# Editing a minibinder against a thioesterase domain-containing protein

The target is a thioesterase domain-containing protein from Gammaproteobacteria.

Target sequence: MTESTNLPFRFRFRVRYGECDAQSVVFNARYADYVDISVNEYIRVLFGDYQNLLNQDLDIQVVSLTVNYRAPARFDDVLEARIRAGRIGNTSFTVHLEFYRYGDGLLVAGADITYVLIQPSTMTKTPVPDAIRKTLEEGAPGVLLSHAGEQVQDR

Starting minibinder: MNYHPPESGWSPEERPYVRELVRLIKQGEPVHQKIVDFLLSDDEGKNMEQHQKNVKEMRAIVKKLNAAEAEFQEKFGKESGVVAPPPFR

Predicted structure:
Amino acid sequence: MTESTNLPFRFRFRVRYGECDAQSVVFNARYADYVDISVNEYIRVLFGDYQNLLNQDLDIQVVSLTVNYRAPARFDDVLEARIRAGRIGNTSFTVHLEFYRYGDGLLVAGADITYVLIQPSTMTKTPVPDAIRKTLEEGAPGVLLSHAGEQVQDR
Amino acid sequence: MNYHPPESGWSPEERPYVRELVRLIKQGEPVHQKIVDFLLSDDEGKNMEQHQKNVKEMRAIVKKLNAAEAEFQEKFGKESGVVAPPPFR
């Protein structure tokens, strides 16, 4: 029970039938969507309602995504994304994700996504404010959010 | 980058709608790349007028894409399964 506080933010979701090929294996391209939904939940945990960011004329724009595929995921697998900030620059930051298969802990994929902080009114980049930088540096260690309905192990 | 499953995963009735989603994504990719190039540049001032044209064009494409996905979901009661790169979310 106590070791979970050393893990980064964890987000669990279940692989759906429509995300898979005829052999029930997740299409590689689907990982772009998995990254997107996982980061959206990370942003919500860190900053609350996304509208709060928009009301400050702040938004994030993807400028790079790299996915490294390690093993297949299949229909009805539960994947656990582990999510943390990487480098935080003046106007940009990277988020690191690892997707593990829940149950046996197999690393299925890793991803790095880089955002530029923008003012959406002009679509121009803006420096990362100190409060946002500090929140990204802190992350959400020990926090678990599950959309998967998995059976919790006795811990 | 593959942005959708093979067409064999959709019914004949679904396929024209999927093709329109894919067409819009492909239309948007080069426009999005111009926006990314601007955001990564060291001299935003030199290209601001063209950048604003690109932003307007991209927003129009995203609006059409969202409407096309909504139409698919209304007609078929499910997500299309077409995966746009993150800029189109």
């Amino acid at each position: 029970m106590t070791e979970s506080t050393n893990l980064p933010f964890r987000f669990r979701f279940r692989v759906r039938y429509g995300e898979c090929d005829a052999q029930s294996v997740v299409f590689n391209a689907r990982y772009a969507d998995y990254v997107d939904i996982s980061v959206n939940e990370y942003i919500r945990v860190l900053f609350g309602d996304y509208q709060n960011l928009l009301n400050q004329d702040l938004d994030i724009q993807v400028v790079s995504l790299t996915v490294n595929y390690r093993a297949p995921a299949r229909f009805d697998d539960v994947l656990e994304a582990r999510i943390r900030a990487g480098r935080i620059g003046n106007t940009s930051f990277t988020v690191h994700l690892e997707f593990y298969r829940y149950g046996d802990g197999l690393l299925v994929a890793g991803a790095d996504i880089t955002y530029v902080l923008i003012q959406p009114s002009t679509m121009t980049k803006t420096p990362v404010p100190d409060a946002i930088r500090k929140t990204l540096e802190e992350g959400a260690p020990g926090v678990l959010l599950s959309h998967a309905g998995e059976q919790v192990q006795d811990r | 980058m593959n942005y959708h499953p093979p067409e064999s995963g959709w019914s004949p009735e679904e396929r024209p709608y999927v093709r329109e989603l894919v067409r819009l994504i492909k239309q948007g990719e080069p426009v999005h790349q111009k926006i990314v190039d601007f955001l990564l540049s060291d001299d935003e001032g030199k290209n601001m007028e063209q950048h604003q044209k690109n932003v307007k064009e991209m927003r129009a494409i995203v609006k059409k894409l969202n409407a096309a996905e909504a139409e698919f979901q209304e007609k078929f009661g499910k997500e299309s399964g077409v995966v746009a790169p993150p800029p189109f979310r």

All structures and binding outcomes here are computed predictions, not measurements.

## 1. What happens when Leu39 becomes glycine?

L39G is predicted to be severely damaging. Leu39, on the binder's first helix, nestles against the target's Gln61, Ile118 and Thr124, while its backbone hydrogen-bonds to Lys125. With glycine there, no reliable bound arrangement emerges. Losing the side chain probably leaves a gap and loosens the helix, so the leucine stays.

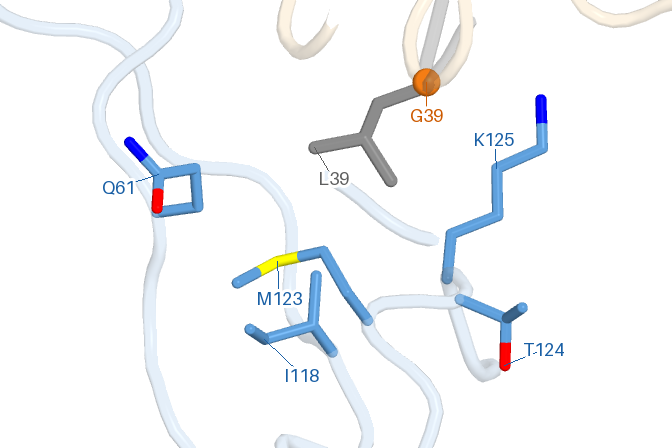
L39G overlaid on the earlier pose, with the old side chain gray, the new residue orange, and target Gln61, Ile118 and Thr124 among those in blue. Throughout, dashed lines are the polar contacts of just the one model drawn; the discussion ignores those that don't recur across predictions.

## 2. How does serine compare with Ile35?

The I35S design is expected to be a much weaker binder and is dropped. Ile35, also on the first helix, rests against target Met123, whereas serine finds no lasting partner. Binder His32 gains a hydrogen bond, but Leu40 and Arg59 lose contacts. A small polar group seems a poor match for the oily methionine.

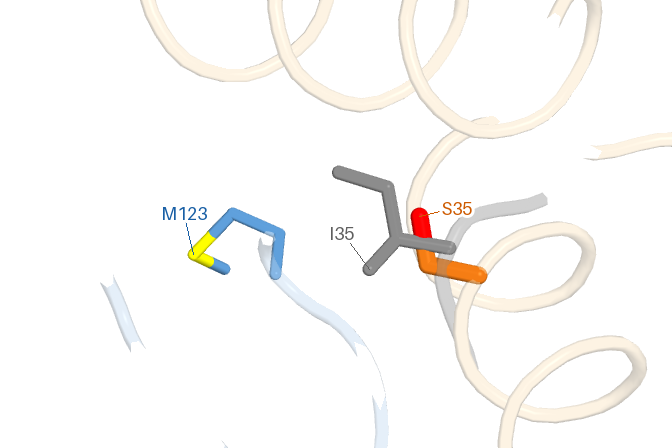
I35S beside target Met123.

## 3. What do F38H, E79P and V83Y do together?

The combination is predicted to be harmful and is not kept. Binder positions 38 and 79 have little or no target contact either way. In the binder's C-terminal tail, Val83 leans on target Arg30, a contact tyrosine fails to keep, and Pro86 leaves target Leu65. The larger ring may fit badly, though the other edits could disturb the binder's own shape.

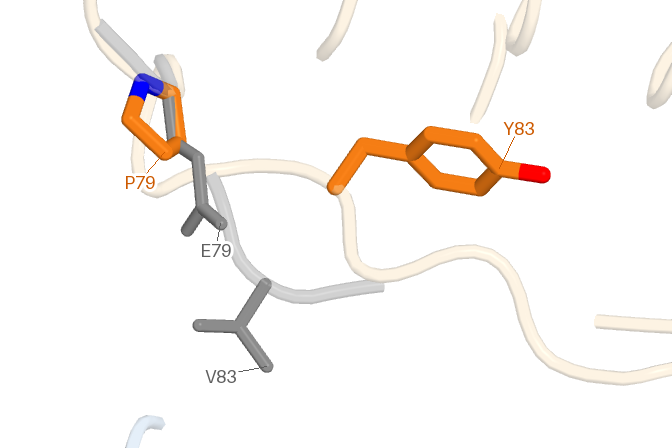
V83Y and E79P, with the old binder overlaid on the new pose and no target residue near enough to draw.

## 4. What comes of pairing H51Y with G81S?

This design scores far below the starting one, which stays in place. His51, on the binder's second helix, touches target Met123 and hydrogen-bonds to its backbone, while the backbone of binder Gly81 bonds to target Arg30. After the edits, the binder cannot be placed with confidence. Tyrosine may be too long, or serine may restrict the tail.

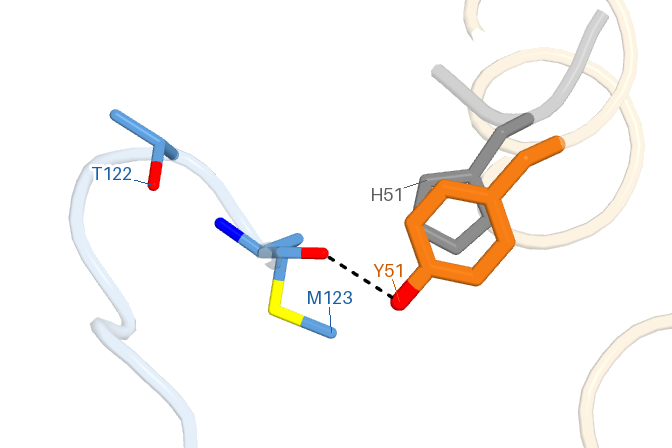
H51Y near target Thr122 and Met123.

## 5. How does the tail respond to V83I, P87K and R89K?

Together they are predicted to be advantageous, and this becomes the working design. Binder Ile83 keeps valine's contact with target Arg30 and adds Ala29. Where proline only grazed target Gln61, Lys87 hydrogen-bonds to it through its own backbone and forms a salt bridge with target Asp36.

Binder position 89, previously paired with that aspartate, now bridges to target Asp59 and hydrogen-bonds to Tyr50 and Gln61. Binder Leu39 and Phe88 also gain packing. Engaging two acidic residues plausibly helps, although no single edit can take the credit.

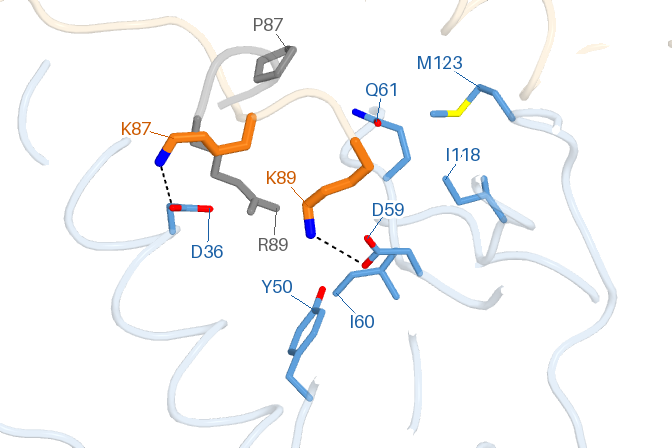
R89K and P87K with target Asp36, Tyr50, Asp59 and Gln61, the old binder overlaid on the new pose.

## 6. What follows from W10Y, E44Q and K89R?

These edits are predicted to be tolerated, without a gain, so the working design stands. Binder position 10 stays off the target, and Gln44 lies against target Lys125 as glutamate did. Binder Arg89 trades target Tyr50 and Asp59 for salt bridges with Asp33 and Asp36, suggesting that either acidic patch can accommodate a positive charge.

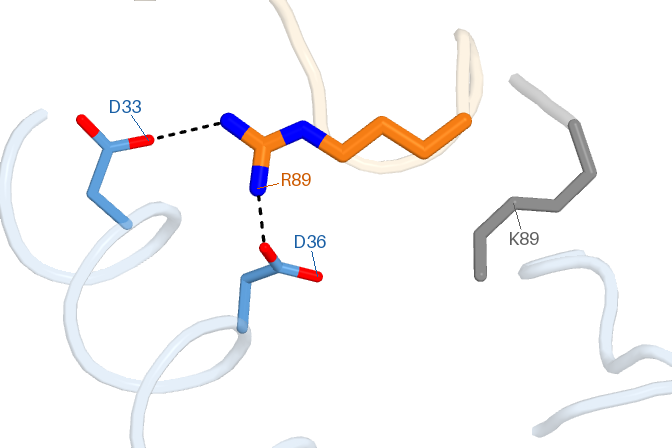
K89R with target Asp33 and Asp36, the old binder overlaid on the new pose.

## 7. Where do H32Y, R59P and I83L lead?

The design is predicted to bind far more weakly and is set aside. Binder Tyr32 gains hydrogen bonds to target Gln61 and Val62. However, Pro59 loses arginine's bond to the backbone of target Pro120, and Leu83 keeps target Ala29 but releases Arg30. Proline, lacking a backbone NH, may also distort the second helix, though its effect is not isolated.

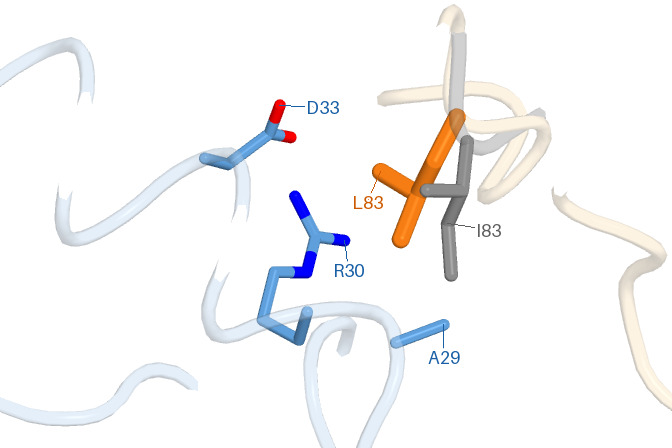
I83L beside target Ala29, Arg30 and Asp33.

## 8. What is the effect of E44I, Q52G and F88D?

This trio is predicted to be very harmful, and none of it is kept. In the working design, Glu44 touches target Lys125, Gln52 bonds to the backbone of target Thr122, and Phe88 lies against target Gln61 and Met123. The variant yields no trustworthy complex. Possible causes include a helix loosened by glycine and a negative charge near the target's aspartates.

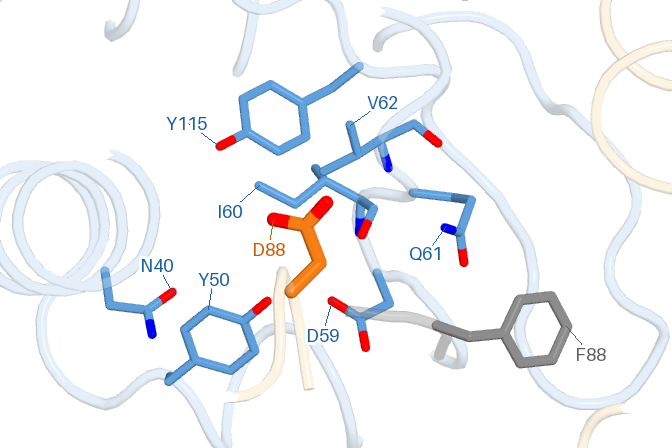
F88D overlaid on the earlier pose, near target Tyr50, Asp59 and Gln61.

## 9. How do G9Y and E44Q fare?

The pair is predicted to be helpful, and both edits join the working design. Gly9, in the binder's N-terminal loop, has no steady partner, but tyrosine reaches target Phe27 and hydrogen-bonds to the backbone of Gly18. Binder His4 also meets target Ala29, while position 44 lets go of target Lys125 and the tail loses some packing. The new aromatic contact is an appealing explanation, but G9Y is never tested alone.

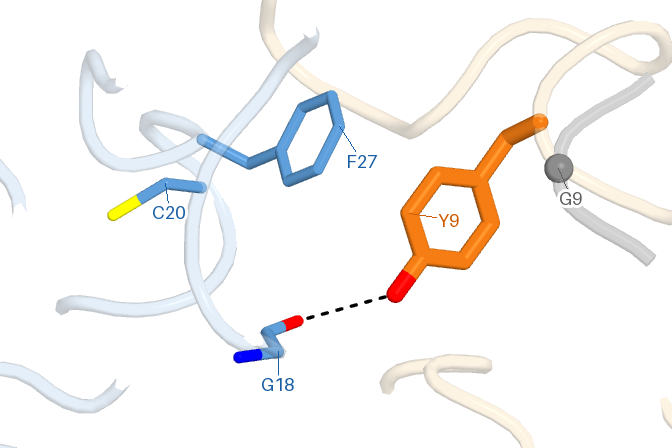
G9Y with target Gly18, Cys20 and Phe27.

## 10. What if tryptophan replaces Pro86?

With P86W, the binder is predicted to bind more tightly, and the edit is carried forward. Proline sits against target Ala32 and Leu65, yet tryptophan makes no consistent contact, so direct packing does not explain the gain. It may instead reshape the tail: binder Glu79 now pairs with target Arg30, and binder Ile83 and Lys87 both reach target Asp33.

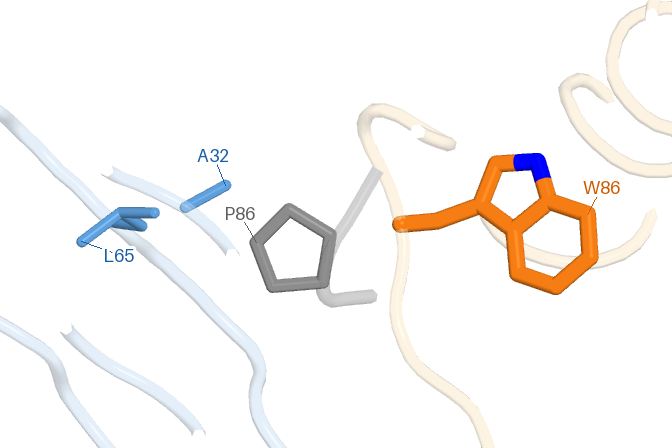
P86W with target Ala32 and Leu65.

## 11. Does it matter if Gln44 becomes aspartate?

Q44D is predicted to be harmless but no better, so glutamine remains. In the current working design, this second-helix residue touches target Thr124 and Lys125 and hydrogen-bonds to the latter's backbone. The shorter aspartate loses all of that, which suggests these contacts contribute little.

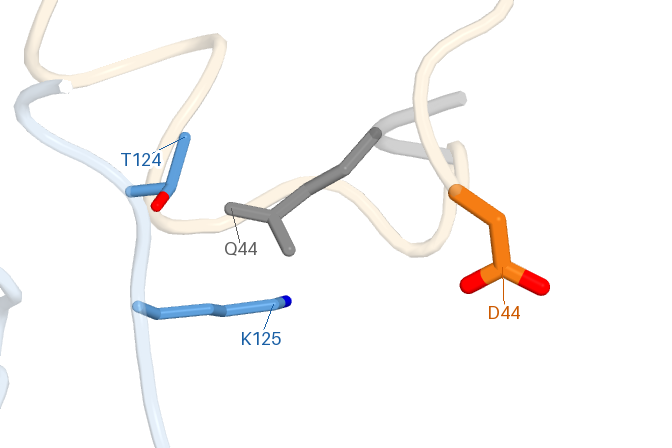
Q44D near target Thr124 and Lys125.

## 12. What does shortening Glu79 do?

E79D scores about level with the working design and is not adopted. Glutamate forms salt bridges with target Arg16 and Arg30, while aspartate reaches only Arg30. The second bridge appears dispensable, perhaps because water competes well for such charges.

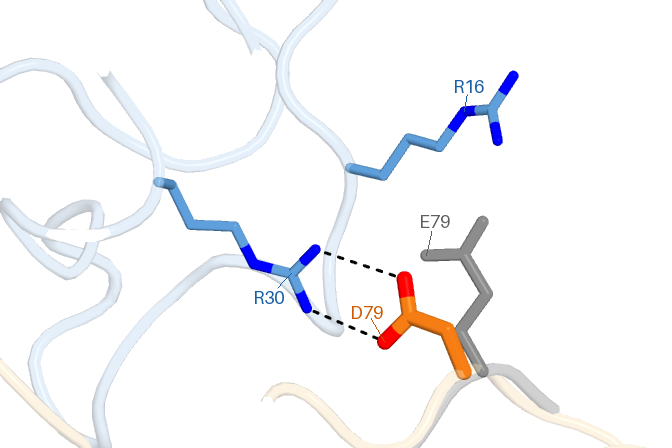
E79D with target Arg16 and Arg30.

## 13. What changes with L40A, K87L and F88L?

A far weaker binder is expected, and the edits are discarded. Binder Ala40 loses leucine's hold on target Val63. Leu87 gives up lysine's salt bridge to target Asp33 and its contacts with Asp36 and Gln61. Position 88 shifts from target Met123 to Ala32 and Asp36, and binder Lys89 loses hydrogen bonds. Poorer helix packing and lost charge pairing could both contribute.

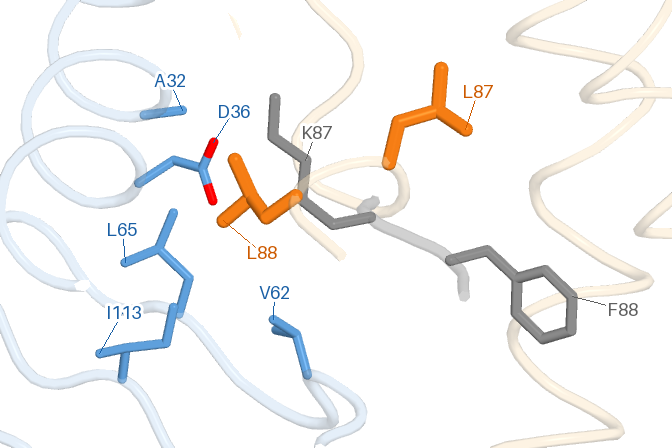
F88L and K87L with target Ala32 and Asp36, the old binder overlaid on the new pose.

## 14. How does tryptophan behave in place of Ser41?

S41W is predicted to make little difference, so serine stays. In the loop between the binder's helices, Ser41 uses its backbone to hydrogen-bond to target Lys125. Tryptophan loses that bond, and binder Gln44 also leaves the lysine, but a new salt bridge to it from binder Asp43 may compensate.

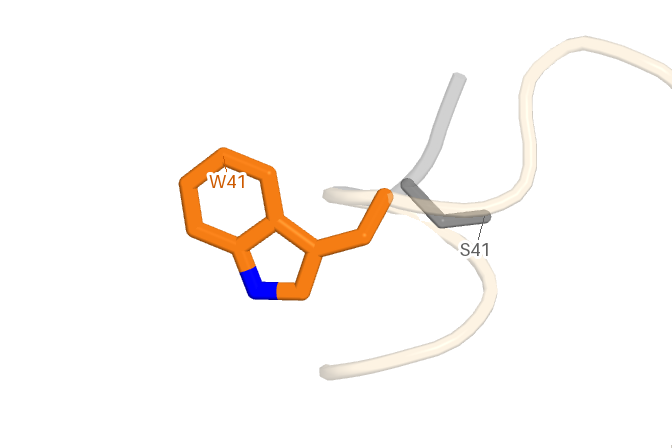
S41W, with no target residue close enough to draw.

## 15. What happens when Gly81 becomes glutamate?

G81E is predicted to be tolerated, with no advantage, and the working design is unchanged. Glycine only brushes target Arg30, whereas glutamate forms a salt bridge with it and touches target Gly18. Binder Glu79 loses its own bridge to that arginine, so one acid seems simply to replace another.

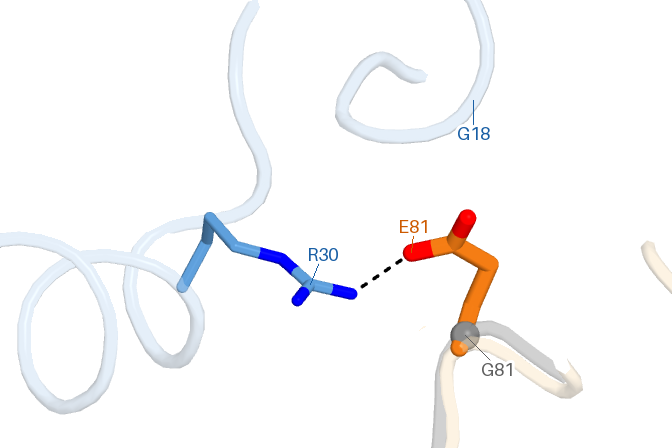
G81E with target Gly18 and Arg30.

## What does this target want from a binder?

The best overall is design 10, which carries G9Y, E44Q, V83I, P86W, P87K and R89K. It is predicted to bind much more tightly than the start, with a confidently modelled interface.

Final sequence: MNYHPPESYWSPEERPYVRELVRLIKQGEPVHQKIVDFLLSDDQGKNMEQHQKNVKEMRAIVKKLNAAEAEFQEKFGKESGVIAPWKFK

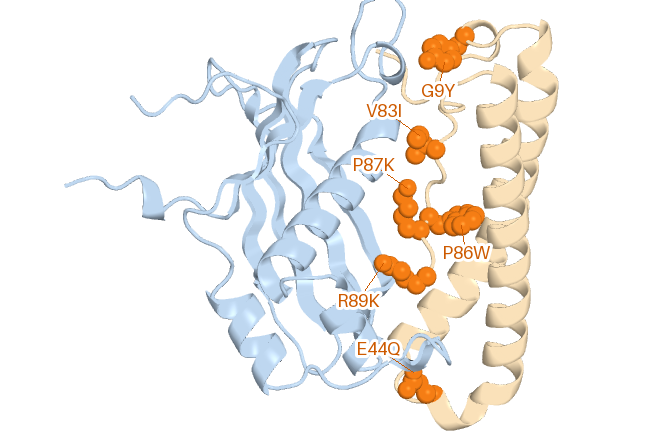
The final complex, with the target pale blue, the binder pale orange and side chains that differ from the start as orange spheres.

Most clearly, the predictions favor substantial hydrophobic side chains at binder positions 35 and 39, facing the target surface around Ile118 and Met123. Beside them, binder Val36 and Leu40 cover target Val63. On the second helix, His51, Gln52 and Arg59 hydrogen-bond to the target's backbone and look worth keeping, though each is only edited alongside others.

In the tail, the favored design places Ile83 against target Ala29 and Arg30, and positive charges at 87 and 89 toward the target's aspartates. Tryptophan is preferred over proline at 86, apparently indirectly. At the other end of the binder, aromatic Tyr9 meets target Phe27. Binder positions 41, 44, 79 and 81 each tolerate the single edit tried there.

The predictions argue against trimming the first helix's hydrophobic anchors. More tentatively, since the evidence comes from combined edits, they disfavor proline or glycine in the second helix, tyrosine at 83, and removing the positive charge at 87.